Designing a nanobody against a Bilophila RelE/ParE family toxin

The target is a type II toxin-antitoxin system RelE/ParE family toxin from Bilophila: MSADQYYKVNWLRLALRDMREIATYIAQDSPKAGKAVVERIWQEGQRLCSLADRGRPGRVPGTRELVLDGLPYFLAYRVKGRTVQILRVIHTSRQWPLQ

The starting nanobody, numbered sequentially along its chain: QVQLQESGGGLVQAGGSLRLSCAGSGRTAGIFLRAWFRQAPGKEREFVSSITIDDGGTVYRDSVKGRFTIARDNAANAVYLQMNSLKPEDTAVYYCAAYNLYDGRYYWGQGTQVTVSS

Predicted complex (target, then binder):
């Protein structure tokens, strides 16, 4: 398959750090739940490779947000050429952007 | 942290033009976009335009599309807003902003008054 058919998904180090923080937070109550949630978030983010416009226009201009059904998180991302950049993983109850 | 200073505001007749400038200094690491917002008396601050630092992508509020142009001068670490075909409804304090992706925060200038008389 040509790379032109699919977007490359690139997780920023900030987004990977968000994932680790989520895993650590949930693991305080259930290590298995922490792992499962992070694996689900990863899988949903990877699916943007074939449907980069799936998310809604984001609160930060030039970004999009993919709400993860059944989870209290969304992905903030942008499309740059043929790359989907996952910028952050954010809890839906948090103020975003700050200020 | 980044520091921003707006200039170029003033009084202009409807249909006229004005160019705002935003000088940036200090830490630029993590800055994802530069933007202009505005706030009229008694109203909430509203988005006007943005430019993404790495690819120059622009976004405009619908009511200013075709009339306003955001531009960036990398050498001067400056951002501009060219405002044409100005209307009384454009009267507001205009704020320059920078969004830092690392901490998730906007950083703001002090604002510059734009007044469009009929």
């Amino acid at each position: 398959m040509s790379a032109d058919q699919y977007y490359k998904v690139n997780w920023l180090r900030l987004a990977l750090r968000d994932m680790r923080e989520i895993a650590t937070y949930i693991a305080q109550d259930s290590p298995k739940a922490g792992k499962a949630v992070v694996e689900r978030i990863w899988q949903e983010g990877q699916r943007l490779c074939s449907l980069a416009d799936r998310g809604r226009p984001g609160r930060v201009p030039g970004t999009r947000e993919l709400v993860l059904d059944g989870l209290p998180y969304f992905l903030a991302y942008r499309v740059k050429g043929r790359t989907v950049q996952i910028l952050r993983v954010i809890h839906t109850s948090r103020q975003w952007p700050l200020q | 942290q980044v520091q921003l200073q707006e200039s170029g505001g003033g009084l202009v007749q409807a249909g006229g033009s004005l160019r705002l400038s935003c000088a940036g200094s200090g830490r630029t690491a993590g800055i994802f976009l530069r933007a202009w917002f505005r706030q009229a008396p008694g109203k909430e601050r509203e988005f006007v335009s943005s430019i993404t630092i790495d690819d120059g992508g622009t976004v405009y509020r619908d009511s200013v599309k075709g009339r306003f142009t955001i531009a960036r001068d990398n050498a001067a670490n400056a951002v501009y807003l060219q405002m044409n075909s100005l209307k009384p409804e454009d009267t507001a304090v205009y704020y320059c902003a920078a969004y830092n992706l690392y901490d998730g925060r906007y950083y703001w200038g002090q604002g510059t008054q734009v007044t469009v008389s009929s």

Every structure and binding outcome here is computed, and none is measured.

Does the variant with S50W in CDR2 and Y99F in CDR3 improve binding? No, it is predicted to be a large regression. In the starting design, Ser50 grazes target Pro61, while Tyr99 packs against target Val60, Trp96 and Pro97. The variant has no reliable bound pose, so the added bulk at 50 and the missing hydroxyl at 99 cannot be judged separately.

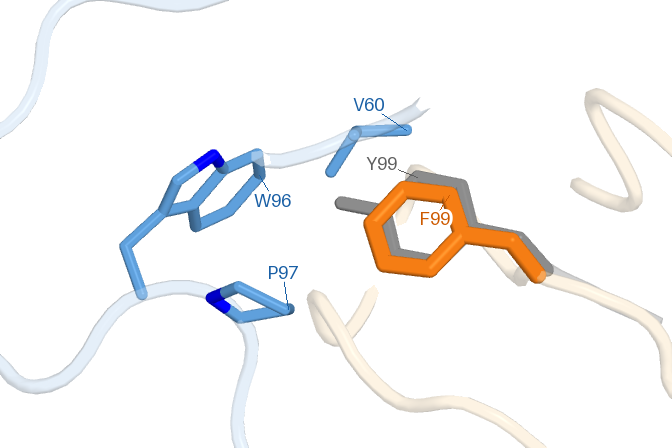
Y99F beside target Val60, Trp96 and Pro97, with the old side chain gray, the new one orange and target residues blue. Dashes in these pictures mark polar contacts in a single prediction; a bond that most other predictions lack is treated as absent in the text.

Does the nanobody bind better with Y99A alone? No, it is predicted to bind far worse, again without a dependable pose. Alanine removes the ring that lies against three target loop residues, suggesting that this packing anchors CDR3.

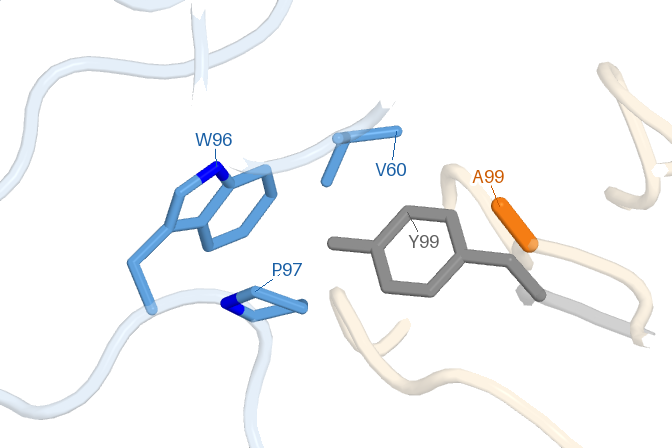
Y99A with target Val60, Trp96 and Pro97.

Does G104L, in CDR3, make it a weaker binder? Not weaker, just about equivalent in the prediction. Gly104 forms a backbone hydrogen bond with target Leu98; leucine trades this for packing against target Arg88, Ile90 and Arg94. Binder Trp108 also reaches target Gln99, but binder Leu33 and Val59 leave target Pro61, and binder Asp54 loses its salt bridge to target Lys80. Gains and losses may cancel, and the parent sequence stays.

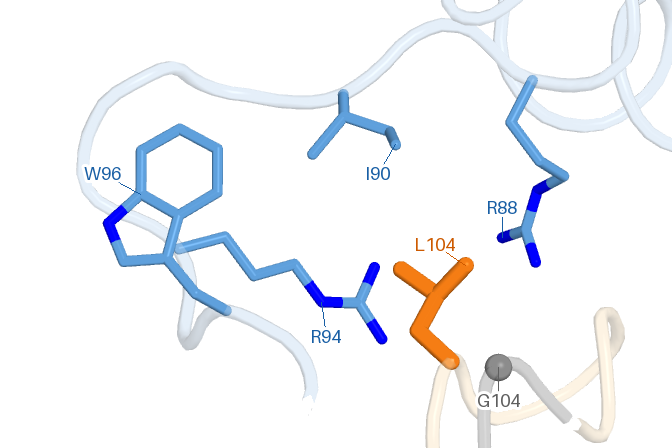
G104L with target Arg88, Ile90, Arg94 and Trp96.

Which binds more tightly, the CDR3 variant R105K or the parent sequence? The parent is predicted to. Arg105 packs against target Leu98, and lysine keeps that contact and adds target Gln99, although binder Val59 slips off target Pro61. Since both side chains are positive, charge alone seems insufficient here.

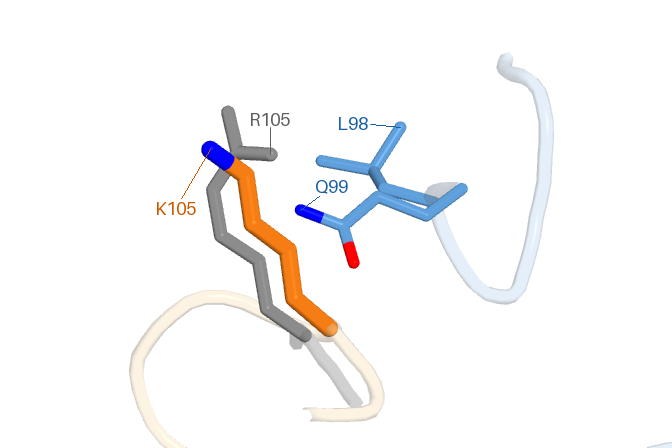
R105K with target Leu98 and Gln99.

Does G57S, in CDR2, compromise binding? It doesn't; it is predicted to strengthen it. Neither residue touches the target consistently, so contacts do not explain the gain, though serine may steady the loop by being less flexible than glycine. G57S joins the parent sequence.

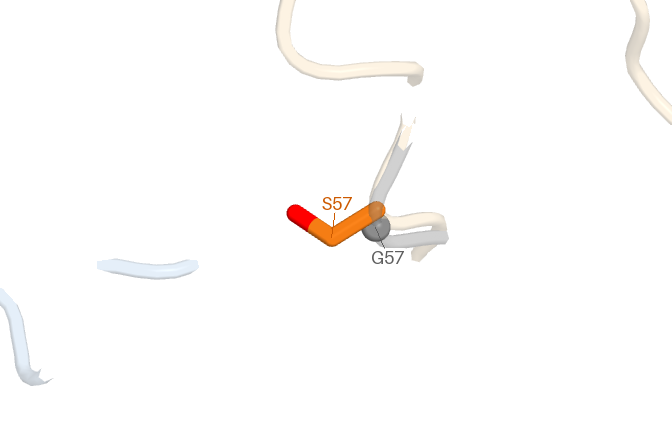
G57S, with no target residue near enough to be drawn.

Is pairing Y102R with G104L in CDR3 an improvement? Yes, a predicted improvement. Like tyrosine, Arg102 packs against the target's helical Leu14 and makes a backbone hydrogen bond to target Arg88. Leu104 covers target Arg88, Ile90, Arg94 and Trp96, this time preserving glycine's backbone bond to target Leu98. Binder Asp55 also meets target Lys80. G104L made little difference in the earlier parent, so neither substitution can take sole credit. Both are carried forward.

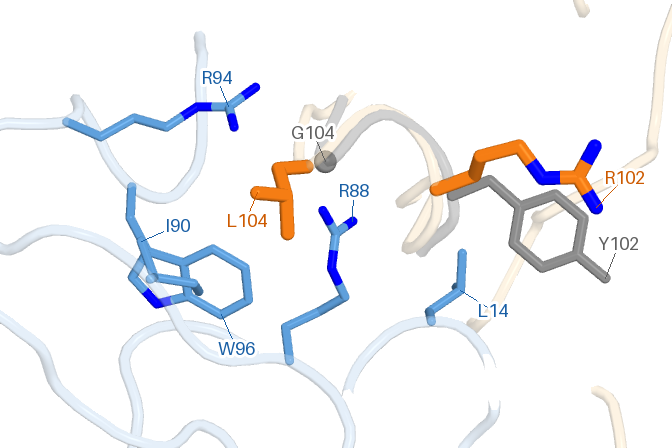
Y102R and G104L with target Leu14, Arg88, Ile90, Arg94 and Trp96.

Does the nanobody bind better with R102L? No, worse, according to the prediction. Leucine might seem a natural partner for target Leu14, and it keeps both that packing and the backbone bond to target Arg88. The contacts therefore leave the preference for arginine unexplained.

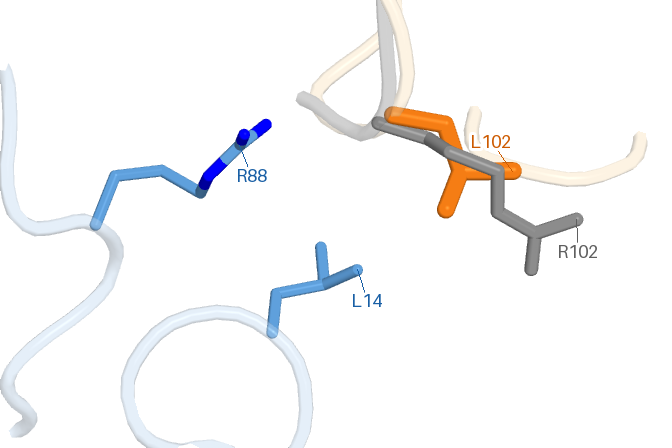
R102L with target Leu14 and Arg88.

Does T52I, in CDR2, weaken binding? Not at all; predicted binding is much stronger. Thr52 only brushes Arg78, on a target strand, whereas isoleucine packs against it, plausibly because arginine's hydrocarbon stem suits a nonpolar neighbor. Binder Asp55 gains a salt bridge to the same arginine, and binder Arg105 gains a hydrogen bond to the backbone of target Gln99, although binder Tyr99 leaves target Trp96. T52I enters the parent sequence.

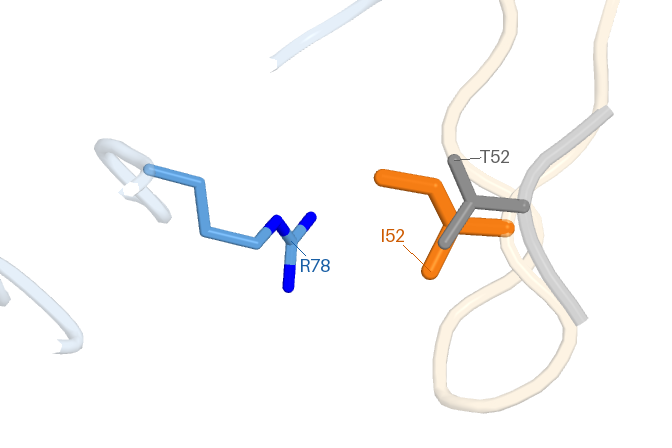
T52I with target Arg78.

Between S50A and the parent sequence, which binds more tightly? The parent, by a wide predicted margin. Serine and alanine both just skim target Pro61. Elsewhere, binder Leu104 loses target Ile90 and binder Leu33 shifts from target Val60 to Pro61, while binder Ser57 gains a hydrogen bond to target Arg78 and binder Tyr99 regains target Trp96. The serine hydroxyl may help position the binding loops.

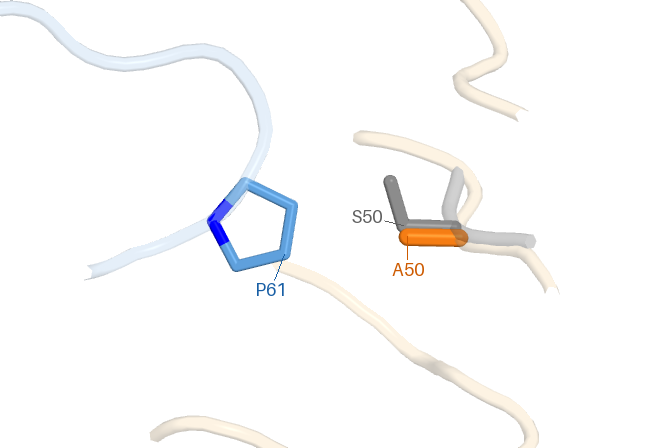
S50A with target Pro61.

Does R105Q compromise binding? Yes, predicted binding is badly compromised. Glutamine still packs against target Leu98 but lacks arginine's hydrogen bond to the backbone of target Gln99. Binder Tyr106 also loses its backbone bond to Leu98, and binder Arg102 leaves target Leu14. A shorter, neutral side chain seems to hold the end of the target chain less well.

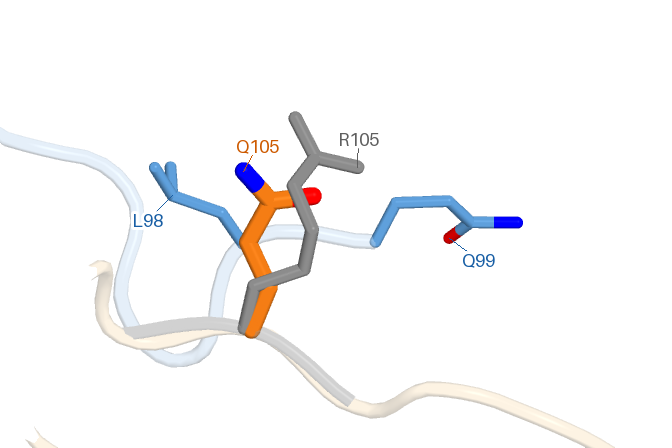
R105Q with target Leu98 and Gln99.

Does S57R represent an improvement? No, a large predicted regression. In the current parent, Ser57 lightly touches target Arg78; arginine instead grazes target Val79, Lys80 and Gly81. A long, positive side chain probably suits this already positive patch poorly.

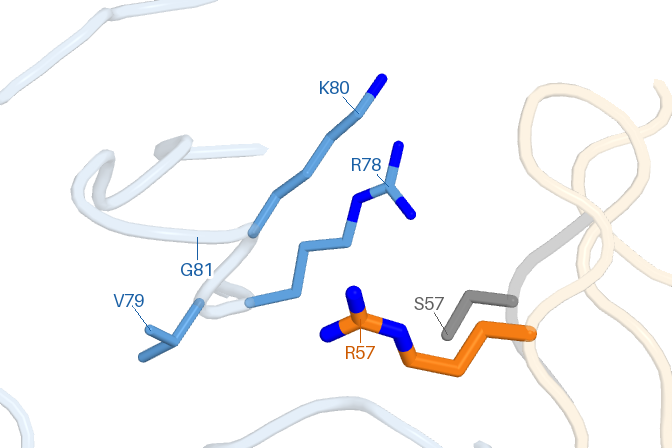
S57R with target Arg78, Val79, Lys80 and Gly81.

Is binding better with F32T in CDR1 together with S57T? No, it is predicted to be far worse, and no convincing pose emerges. Phe32 packs against target Thr63, Arg78 and Leu87, while Ser57 makes only glancing contact with Arg78. Losing the broad aromatic ring is a plausible cause, but the two substitutions are not separated.

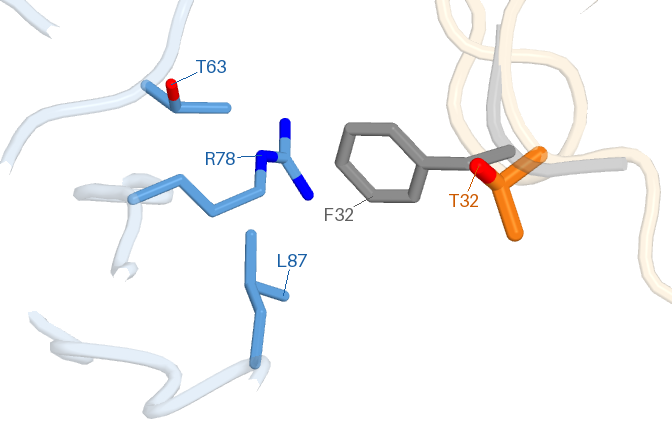
F32T, laid onto the earlier design's pose, with target Thr63, Arg78 and Leu87.

Does Y106F, in CDR3, make it a weaker binder? Yes, a much weaker one in the prediction. Phenylalanine keeps tyrosine's packing on target Pro97 and its backbone bond with target Leu98, and even adds target Val60. The hydroxyl appears to matter, though the contacts do not show why.

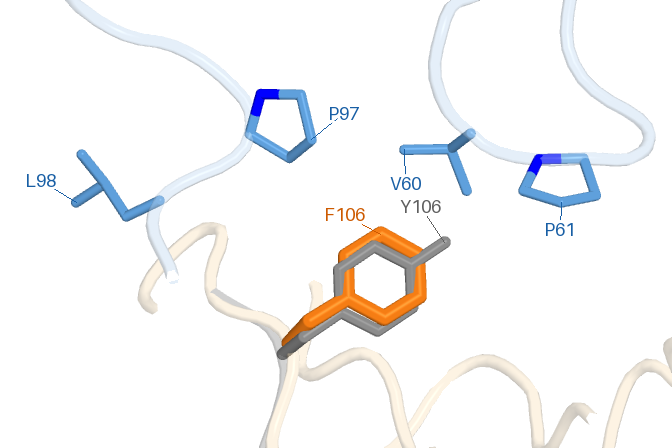
Y106F with target Val60, Pro61, Pro97 and Leu98.

Which binds more tightly, the CDR3 variant combining L101T and R102F or the parent sequence? The parent is predicted to, by far. Leu101 packs against target Leu14, Leu87 and Arg88; the smaller, polar threonine keeps only the backbone bond to Arg88. Phe102 retains arginine's packing and backbone bond while removing a positive charge near target Arg17. Lost nonpolar packing at 101 may matter, but replacing Arg102 with leucine was also unfavorable, so both substitutions could contribute.

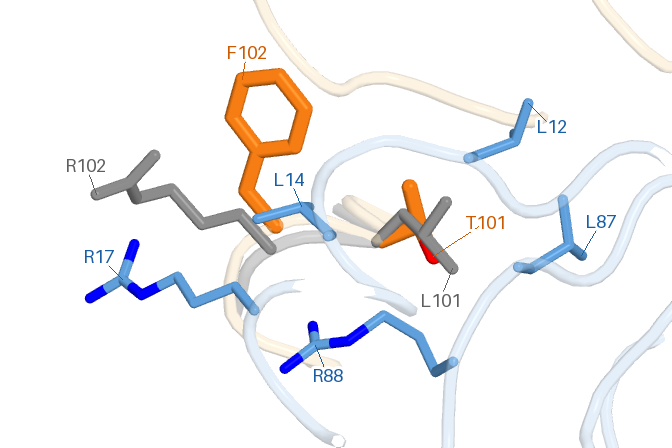
L101T and R102F with target Leu12, Leu14, Arg17, Leu87 and Arg88.

Does I52V compromise binding? No, predicted binding is essentially intact. Valine, also branched and nonpolar, still packs against target Arg78, which seems to be what this position needs. Binder Phe32, Leu33 and Asp54 lose contacts with target Thr63, Val60 and Lys80, respectively, at no clear cost. The parent keeps isoleucine.

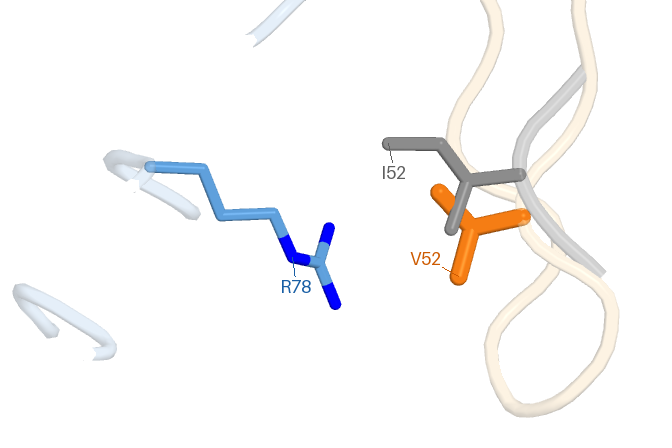
I52V with target Arg78.

Is R105N an improvement? No, it is predicted to be a major step back. Asparagine makes no lasting target contact, giving up both the packing on target Leu98 and the bond to target Gln99. Together with the lysine and glutamine variants, this suggests that arginine's reach and its charged, hydrogen-bonding tip both count.

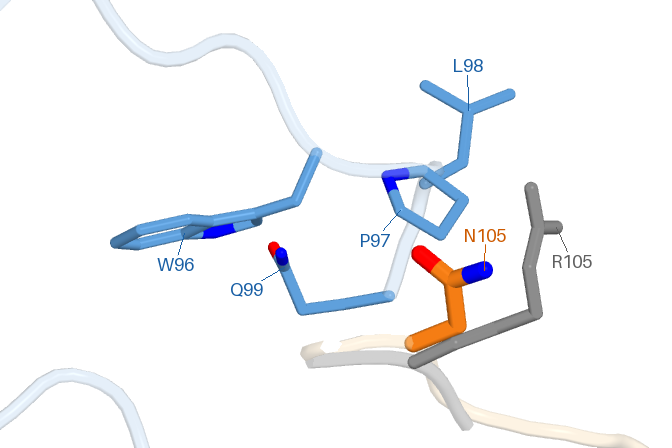
R105N with target Trp96, Pro97, Leu98 and Gln99.

Does the nanobody bind better with S50T and L104N? No, predicted binding is worse. Thr50, like serine, only grazes target Pro61. Asn104 keeps target Trp96 and the backbone bond with Leu98, and adds packing on target Pro97 and a hydrogen bond to the backbone of target Gln95. However, it gives up leucine's packing on target Arg88, Ile90 and Arg94. The polar bond may be a poor trade, although S50T could also be responsible.

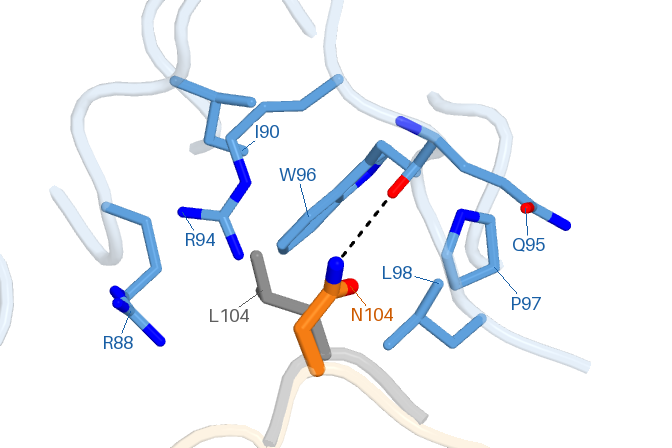
L104N with target Arg88, Ile90, Arg94, Gln95, Trp96, Pro97 and Leu98.

Does V59A, in CDR2, weaken binding? Yes, it is predicted to. Val59 rests lightly against target Pro61 and Gly62, while the shorter alanine makes no steady contact. Even slight nonpolar cover of this loop seems useful, and the parent sequence stays.

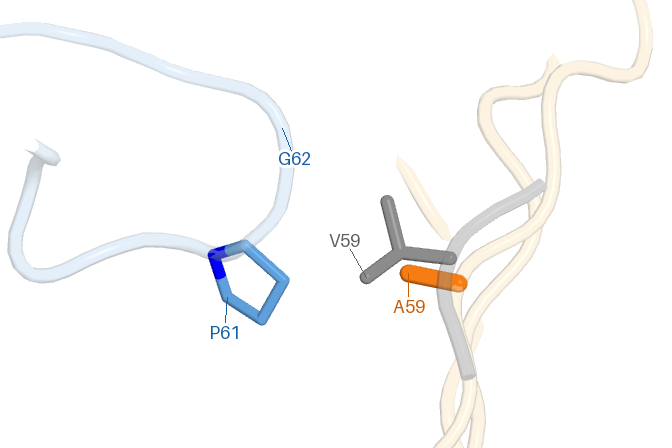
V59A with target Pro61 and Gly62.

The best design overall carries T52I, G57S, Y102R and G104L. It has a confidently modelled interface and is predicted to bind far better than the starting nanobody.

Its sequence: QVQLQESGGGLVQAGGSLRLSCAGSGRTAGIFLRAWFRQAPGKEREFVSSIIIDDGSTVYRDSVKGRFTIARDNAANAVYLQMNSLKPEDTAVYYCAAYNLRDLRYYWGQGTQVTVSS

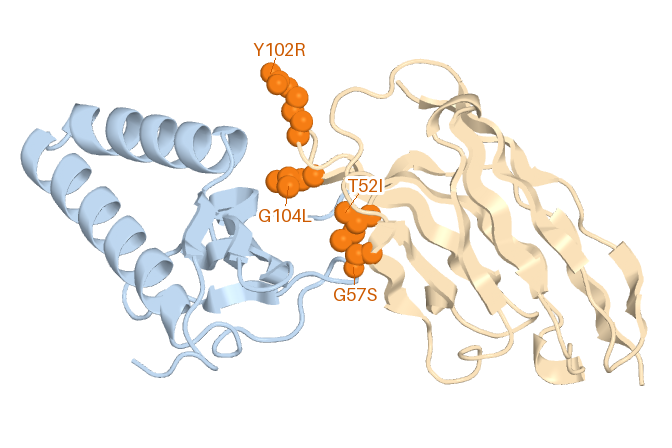
The whole final complex, with the target pale blue, the binder pale orange and the side chains that differ from the start as orange spheres.

Against this target, the predictions favor nonpolar packing framed by salt bridges and backbone hydrogen bonds. Around target Arg78 and Lys80, they favor a branched nonpolar residue at binder position 52 and a small serine at 57. Binder Phe32 also covers Arg78, and binder Asp54 and Asp55 supply opposing charges, though none of these three is varied alone. Near the target's Val60 to Gly62 loop, where binder Leu33 and framework Phe47 pack, the predictions favor keeping Ser50 and Val59.

In CDR3, the favored design uses Leu101 and Arg102 against target Leu14, with backbone bonds to target Arg88, and Leu104 against target Ile90 and its neighbors. The target's tail, from Trp96 to Gln99, is best served by tyrosines at binder positions 99 and 106 and arginine at 105. The predictions argue against removing the ring at 99, shortening 59 or 105, putting arginine at 57 or leucine at 102, and dropping the hydroxyl at 50 or 106, even where the contacts appear to survive.